Designing a nanobody against an archaeal blue copper protein

We start with a 112-residue nanobody that sits against the loops of its target, a blue (type 1) copper domain-containing protein from Archaea. All the structures here are generated by a model, and all the binding effects are predicted from them rather than measured.

The target sequence: MLLLASTMIGCIGGDDDTSSETTDDDGETPQSNNVDITGFAFSPETLTISVGDTVTWTNKESATHTATADDGEFDSGNLGNGDTFSHTFTTAGTYTYYCKIHPSMTATIIVE

The starting nanobody: EVQLVESGGGLVQAGGSLRLSCVASGITISGRILAWYRQPPGNERDWVATIDSSGKYYADSVKGRFTVSRDNAKNTLYLQMNSLEPEDTATYYCWDNDRDIWGQGTLVTVSS

Numbering runs sequentially along each chain, with no antibody scheme. In the binder's CDR1, Ile33 rests against target Thr64 and Ile101. From the framework, Tyr37 hydrogen-bonds to the backbone of target Lys100, and Trp47 lies against target Pro103. In CDR2, Thr50, Asp52 and Tyr57 meet target Ile101, His102 and Phe40. In CDR3, Trp95 leans on target Lys100, while Asn97 reaches target Asn78 and Ile101.

Candidate 1. We begin in CDR2 with T50R, which one would expect to bind far more weakly than the running best, our starting design. Thr50 hydrogen-bonds to the backbone of target Ile101, and with arginine the model cannot place the binder reliably. A long, positive side chain probably fits poorly here.

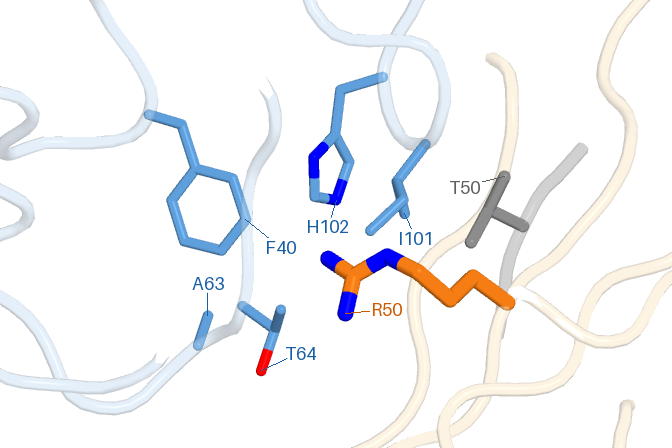
T50R beside target Ile101 and His102, with the old side chain gray, the new one orange and target residues blue. Here and below, any dashes link polar atoms that lie close in one sampled model; the description keeps to bonds found in a majority of the models.

Candidate 2. After S54R, also in CDR2, the predicted interface is much less stable. Ser54 only grazes target Phe40 and Ala63, yet arginine leaves no dependable binding geometry. Even a lightly engaged position may have little tolerance for bulk or charge.

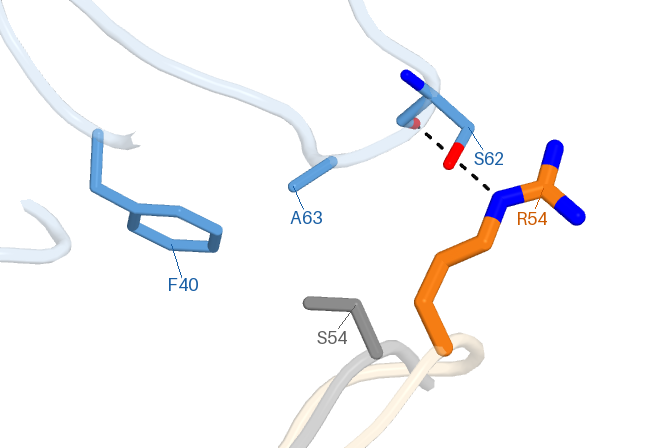
S54R near target Phe40, Ser62 and Ala63.

Candidate 3. If we apply Y57I to CDR2, predicted binding goes down. Tyr57 lays its ring against target Phe40 and His102, whereas the isoleucine variant's placement is uncertain. A branched aliphatic group presumably cannot replace that flat face.

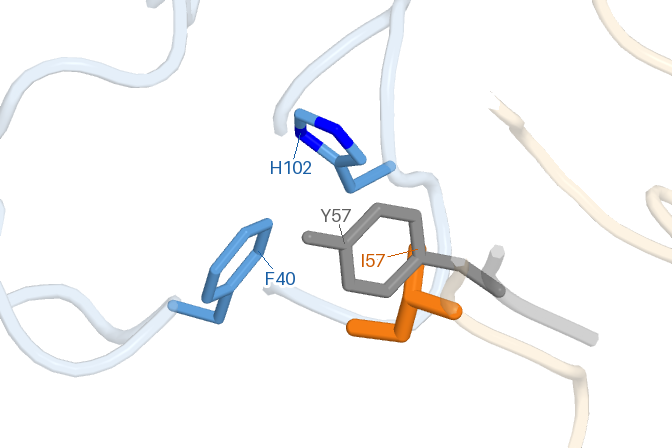
Y57I with target Phe40 and His102.

Candidate 4. Variant D52Y, another CDR2 edit, behaves in the model as a badly compromised binder. Asp52 hydrogen-bonds to target His102, and with tyrosine no convincing complex emerges. The edit removes a charge and adds a large ring, and either could be responsible.

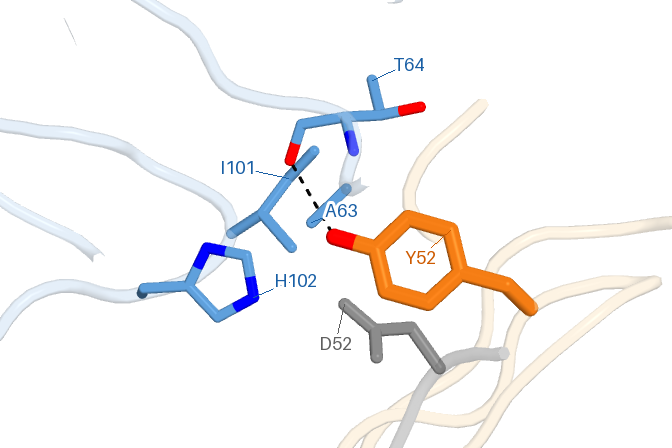
D52Y among target Ala63, Thr64, Ile101 and His102.

Candidate 5. By the model's reckoning, Y57F is a stronger binder than the running best. Phenylalanine meets target Phe40 and His102 just as tyrosine does, so the contacts alone don't explain the gain. Perhaps the hydroxyl is costly to bury without a partner. We carry Y57F forward.

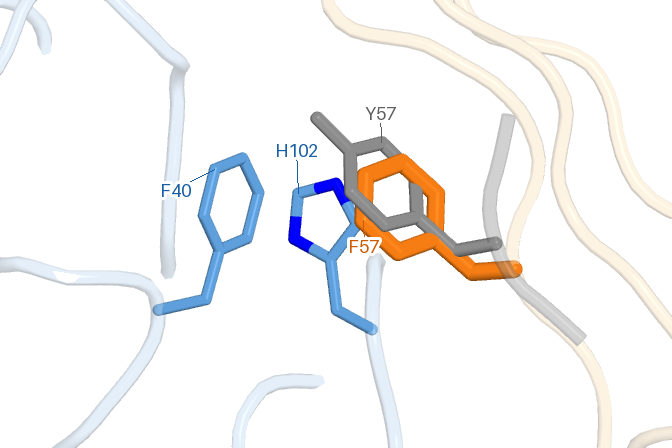
Y57F alongside target Phe40 and His102.

Candidate 6. The predicted call for D52N is a large loss. Asparagine is nearly the shape of the aspartate that bonds to target His102, yet the binder finds no trustworthy position. That points toward the negative charge, or the carboxylate's ability to accept hydrogen bonds on both oxygens.

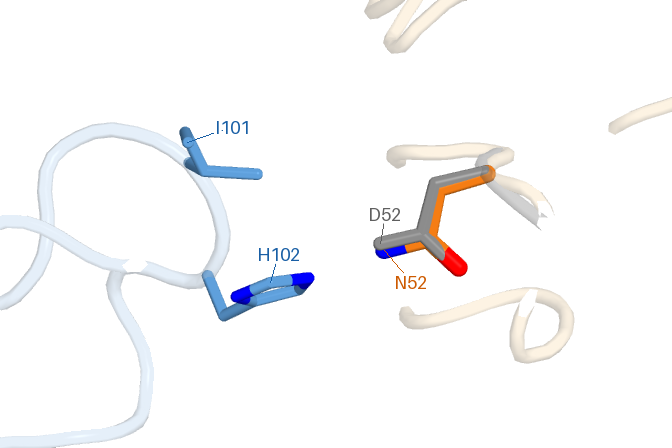
D52N near target Ile101 and His102, with the variant superimposed on the earlier design's pose.

Candidate 7. One would expect D52T to bind much less tightly than the running best. Threonine is polar, but branched and neutral, and with it replacing the aspartate that reaches target His102, the model cannot settle on an arrangement. Again, the carboxylate seems to matter.

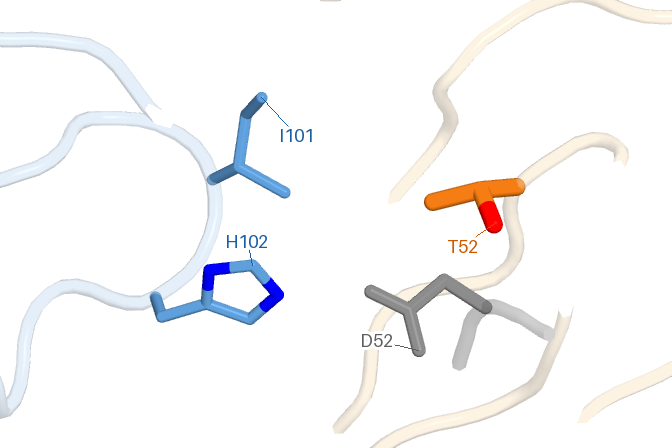
D52T next to target Ile101 and His102.

Candidate 8. Moving to CDR3, the modelled interface after N97R is far less stable. Asn97 hydrogen-bonds to target Asn78 and nestles against Ile101, while the arginine variant has no reliable fit. Arginine may be too long for a spot that a compact amide fills.

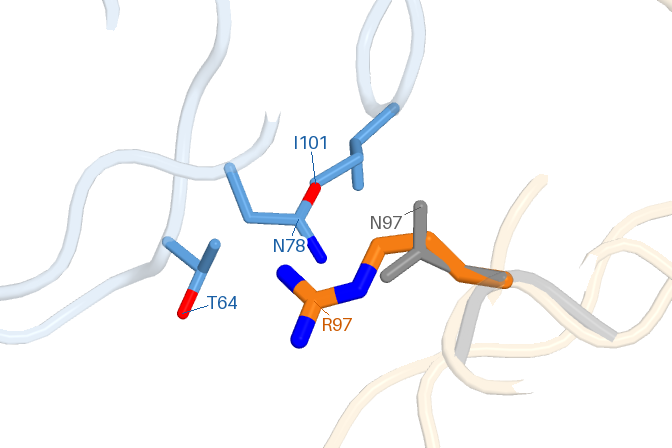
N97R by target Thr64, Asn78 and Ile101, with the variant overlaid on the earlier design's pose.

Candidate 9. With T50L, computed binding falls sharply. Thr50 both touches target Ile101 and bonds to its backbone. Leucine cannot hydrogen-bond through its side chain, and the complex becomes uncertain, suggesting that this position needs a polar group.

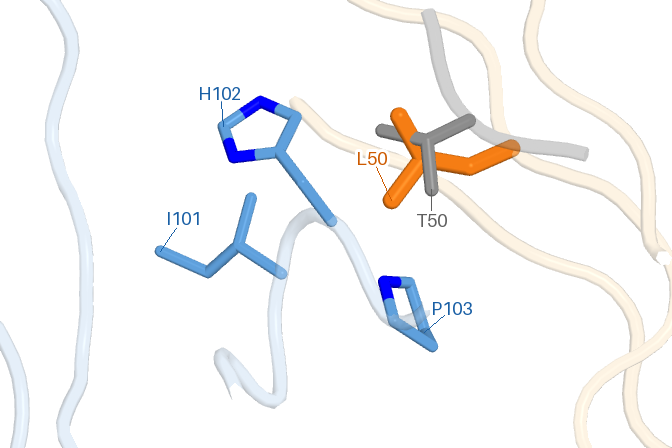
T50L with target Ile101, His102 and Pro103.

Candidate 10. Variant T50E comes out as an improved binder in the prediction. Where threonine engages target Ile101, glutamate lies against target His102 and hydrogen-bonds to it, and the whole binder shifts. Binder Tyr37 switches its backbone bond from target Lys100 to Ile101, binder Trp47 leaves target Pro103 for Phe40 and His102, and binder Ile33 loses touch with target Ile101. The gain may come from this new seating as much as from the glutamate's own bond. T50E joins Y57F in the running best.

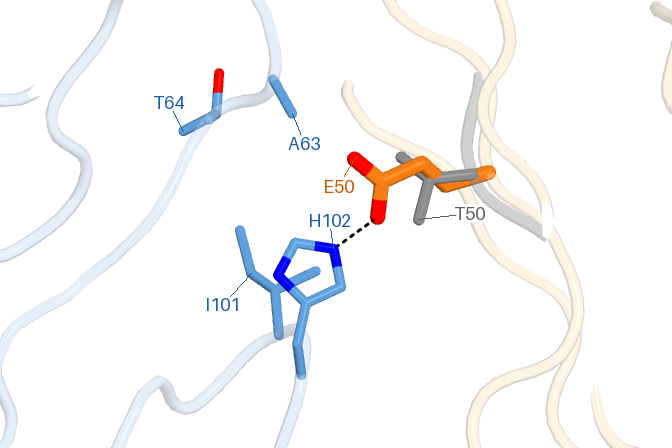
T50E among target Ala63, Thr64, Ile101 and His102, with the preceding binder superimposed on the variant's pose.

Candidate 11. The model rates S54A about as good a binder as the running best. In the shifted arrangement, Ser54 hydrogen-bonds to the backbone of target Ser62, a residue that alanine merely brushes. That bond apparently adds little, and small size may count for more. We keep serine.

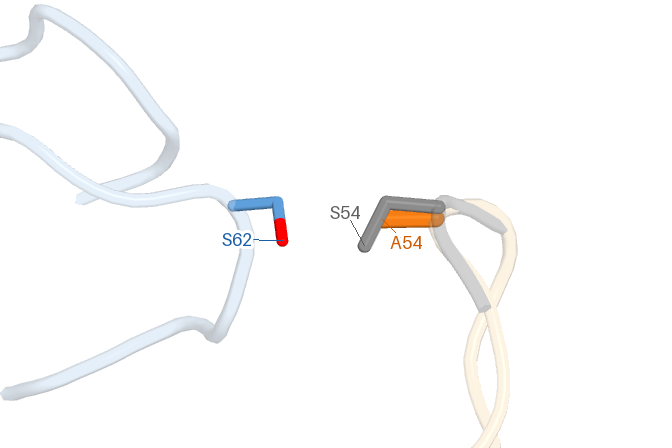
S54A beside target Ser62.

Candidate 12. For E50Q, the computed verdict is a heavy loss. Glutamine keeps the hydrogen bond to target His102 but gives up glutamate's close packing there, while binder Ser54 settles against target Ser62. Charge or fit could be involved, but these modest changes don't explain so large a drop.

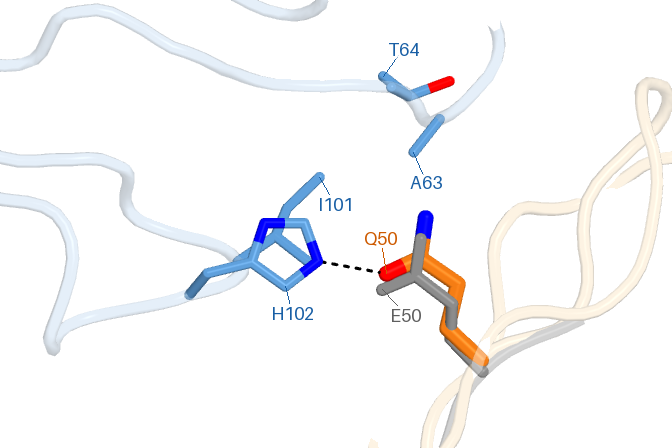
E50Q near target Ala63, Thr64, Ile101 and His102.

Candidate 13. We would expect F57M to hold the target far more weakly than the running best. Phe57 now covers target Phe40, Ser62 and Ala63, and with methionine the model is unsure where the binder belongs. A flexible chain, though hydrophobic, seems a poor substitute for a rigid ring.

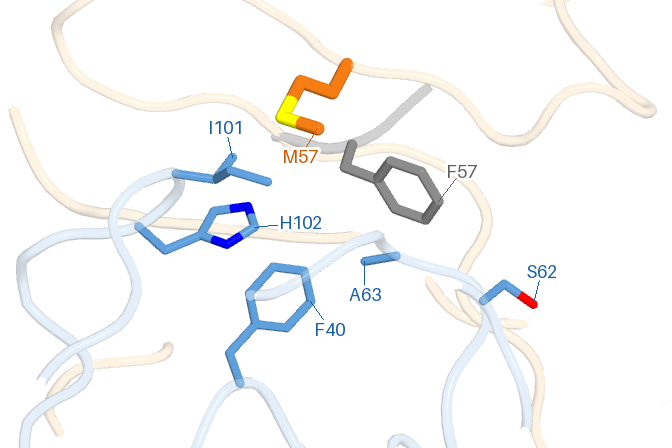
F57M with target Phe40, Ser62, Ala63, Ile101 and His102.

Candidate 14. After N97S, the interface is predicted to be much less stable. Serine still hydrogen-bonds to target Asn78. There are even new contacts, from binder Ile33, Asp52 and Trp95 to target Asn78, Thr64 and Lys100 respectively. The contacts don't account for this result, a reminder that more of them need not mean a better design.

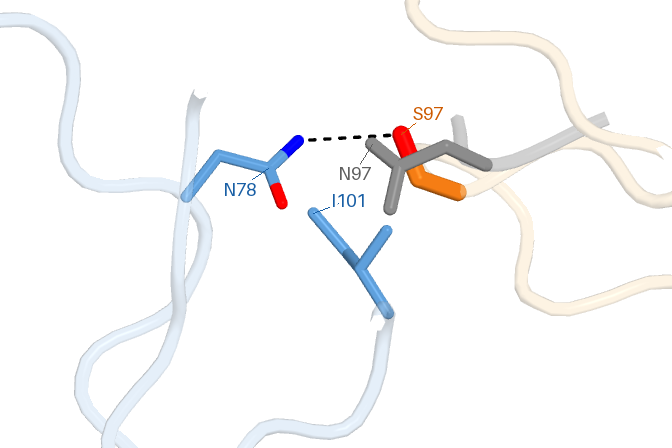
N97S next to target Asn78 and Ile101.

Candidate 15. If we make F57L, modelled binding drops steeply. With leucine replacing the ring that spans target Phe40, Ser62 and Ala63, no credible placement emerges. Together with isoleucine and methionine, this suggests that the patch calls for an aromatic side chain.

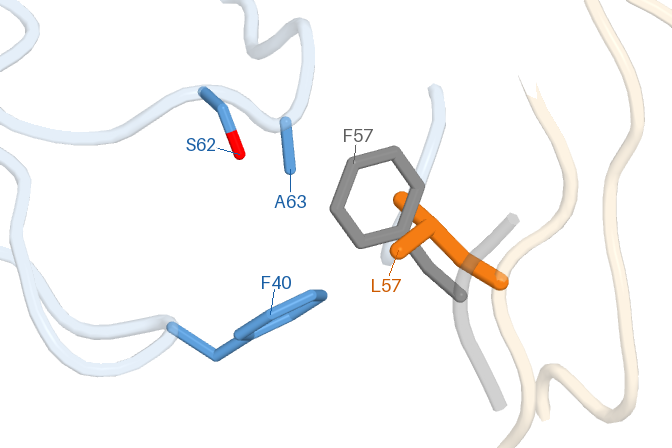
F57L by target Phe40, Ser62 and Ala63.

Candidate 16. Variant F57R is predicted to be a severely compromised binder. Arginine keeps contact with target Ala63 but loses Phe40 and Ser62, and binder Ser54 loses its backbone bond to target Ser62. Since that bond appears dispensable, the missing ring against Phe40 is the likelier cause.

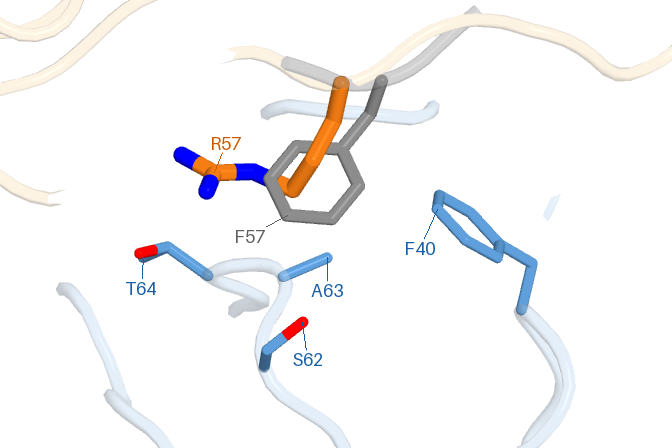
F57R among target Phe40, Ser62, Ala63 and Thr64.

Candidate 17. By the model's estimate, E50N binds more strongly than the running best. Asparagine keeps the hydrogen bond to target His102, without glutamate's packing. Meanwhile, binder Ile33 regains target Ile101, and binder Asp52 bonds to both the backbone and side chain of target Thr64. Negative charge at position 50 is therefore not required. Given glutamine's poor showing, the shorter reach may be what lets these neighbours settle in. We keep E50N.

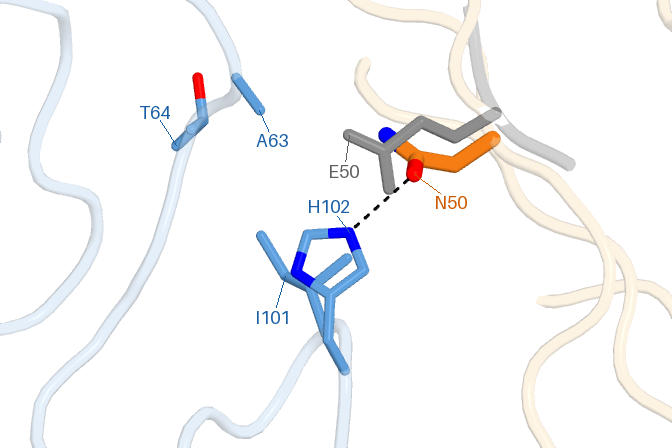
E50N with target Ala63, Thr64, Ile101 and His102.

That gives us the best design overall, which differs from the start by T50N and Y57F. It is predicted to bind far better, and the model is confident of its interface.

The final nanobody: EVQLVESGGGLVQAGGSLRLSCVASGITISGRILAWYRQPPGNERDWVANIDSSGKFYADSVKGRFTVSRDNAKNTLYLQMNSLEPEDTATYYCWDNDRDIWGQGTLVTVSS

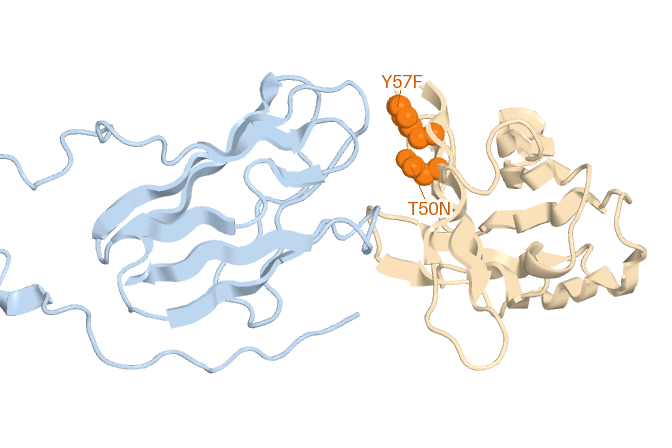
The whole final complex, with the target pale blue, the binder pale orange and the side chains that differ from the start as orange spheres.

So what does this target want? The predictions favor compact polar side chains flanked by aromatic ones. At binder position 50, they favor asparagine bonding to target His102, with glutamate next and glutamine, leucine and arginine to be avoided. Position 52 does best as aspartate, which ends up bonding to target Thr64; even asparagine is a poor substitute. Position 57 calls for a ring against target Phe40, Ser62 and Ala63, preferably phenylalanine, rather than an aliphatic chain. Position 97 favors asparagine facing target Asn78, and position 54 accepts a small serine or alanine.

Binder Ile33, Tyr37, Trp47 and Trp95 complete the modelled interface, mostly along target Lys100 to Pro103, though their importance is untested. And arginine is worth avoiding here, since it sharply lowers predicted binding everywhere we see it tried.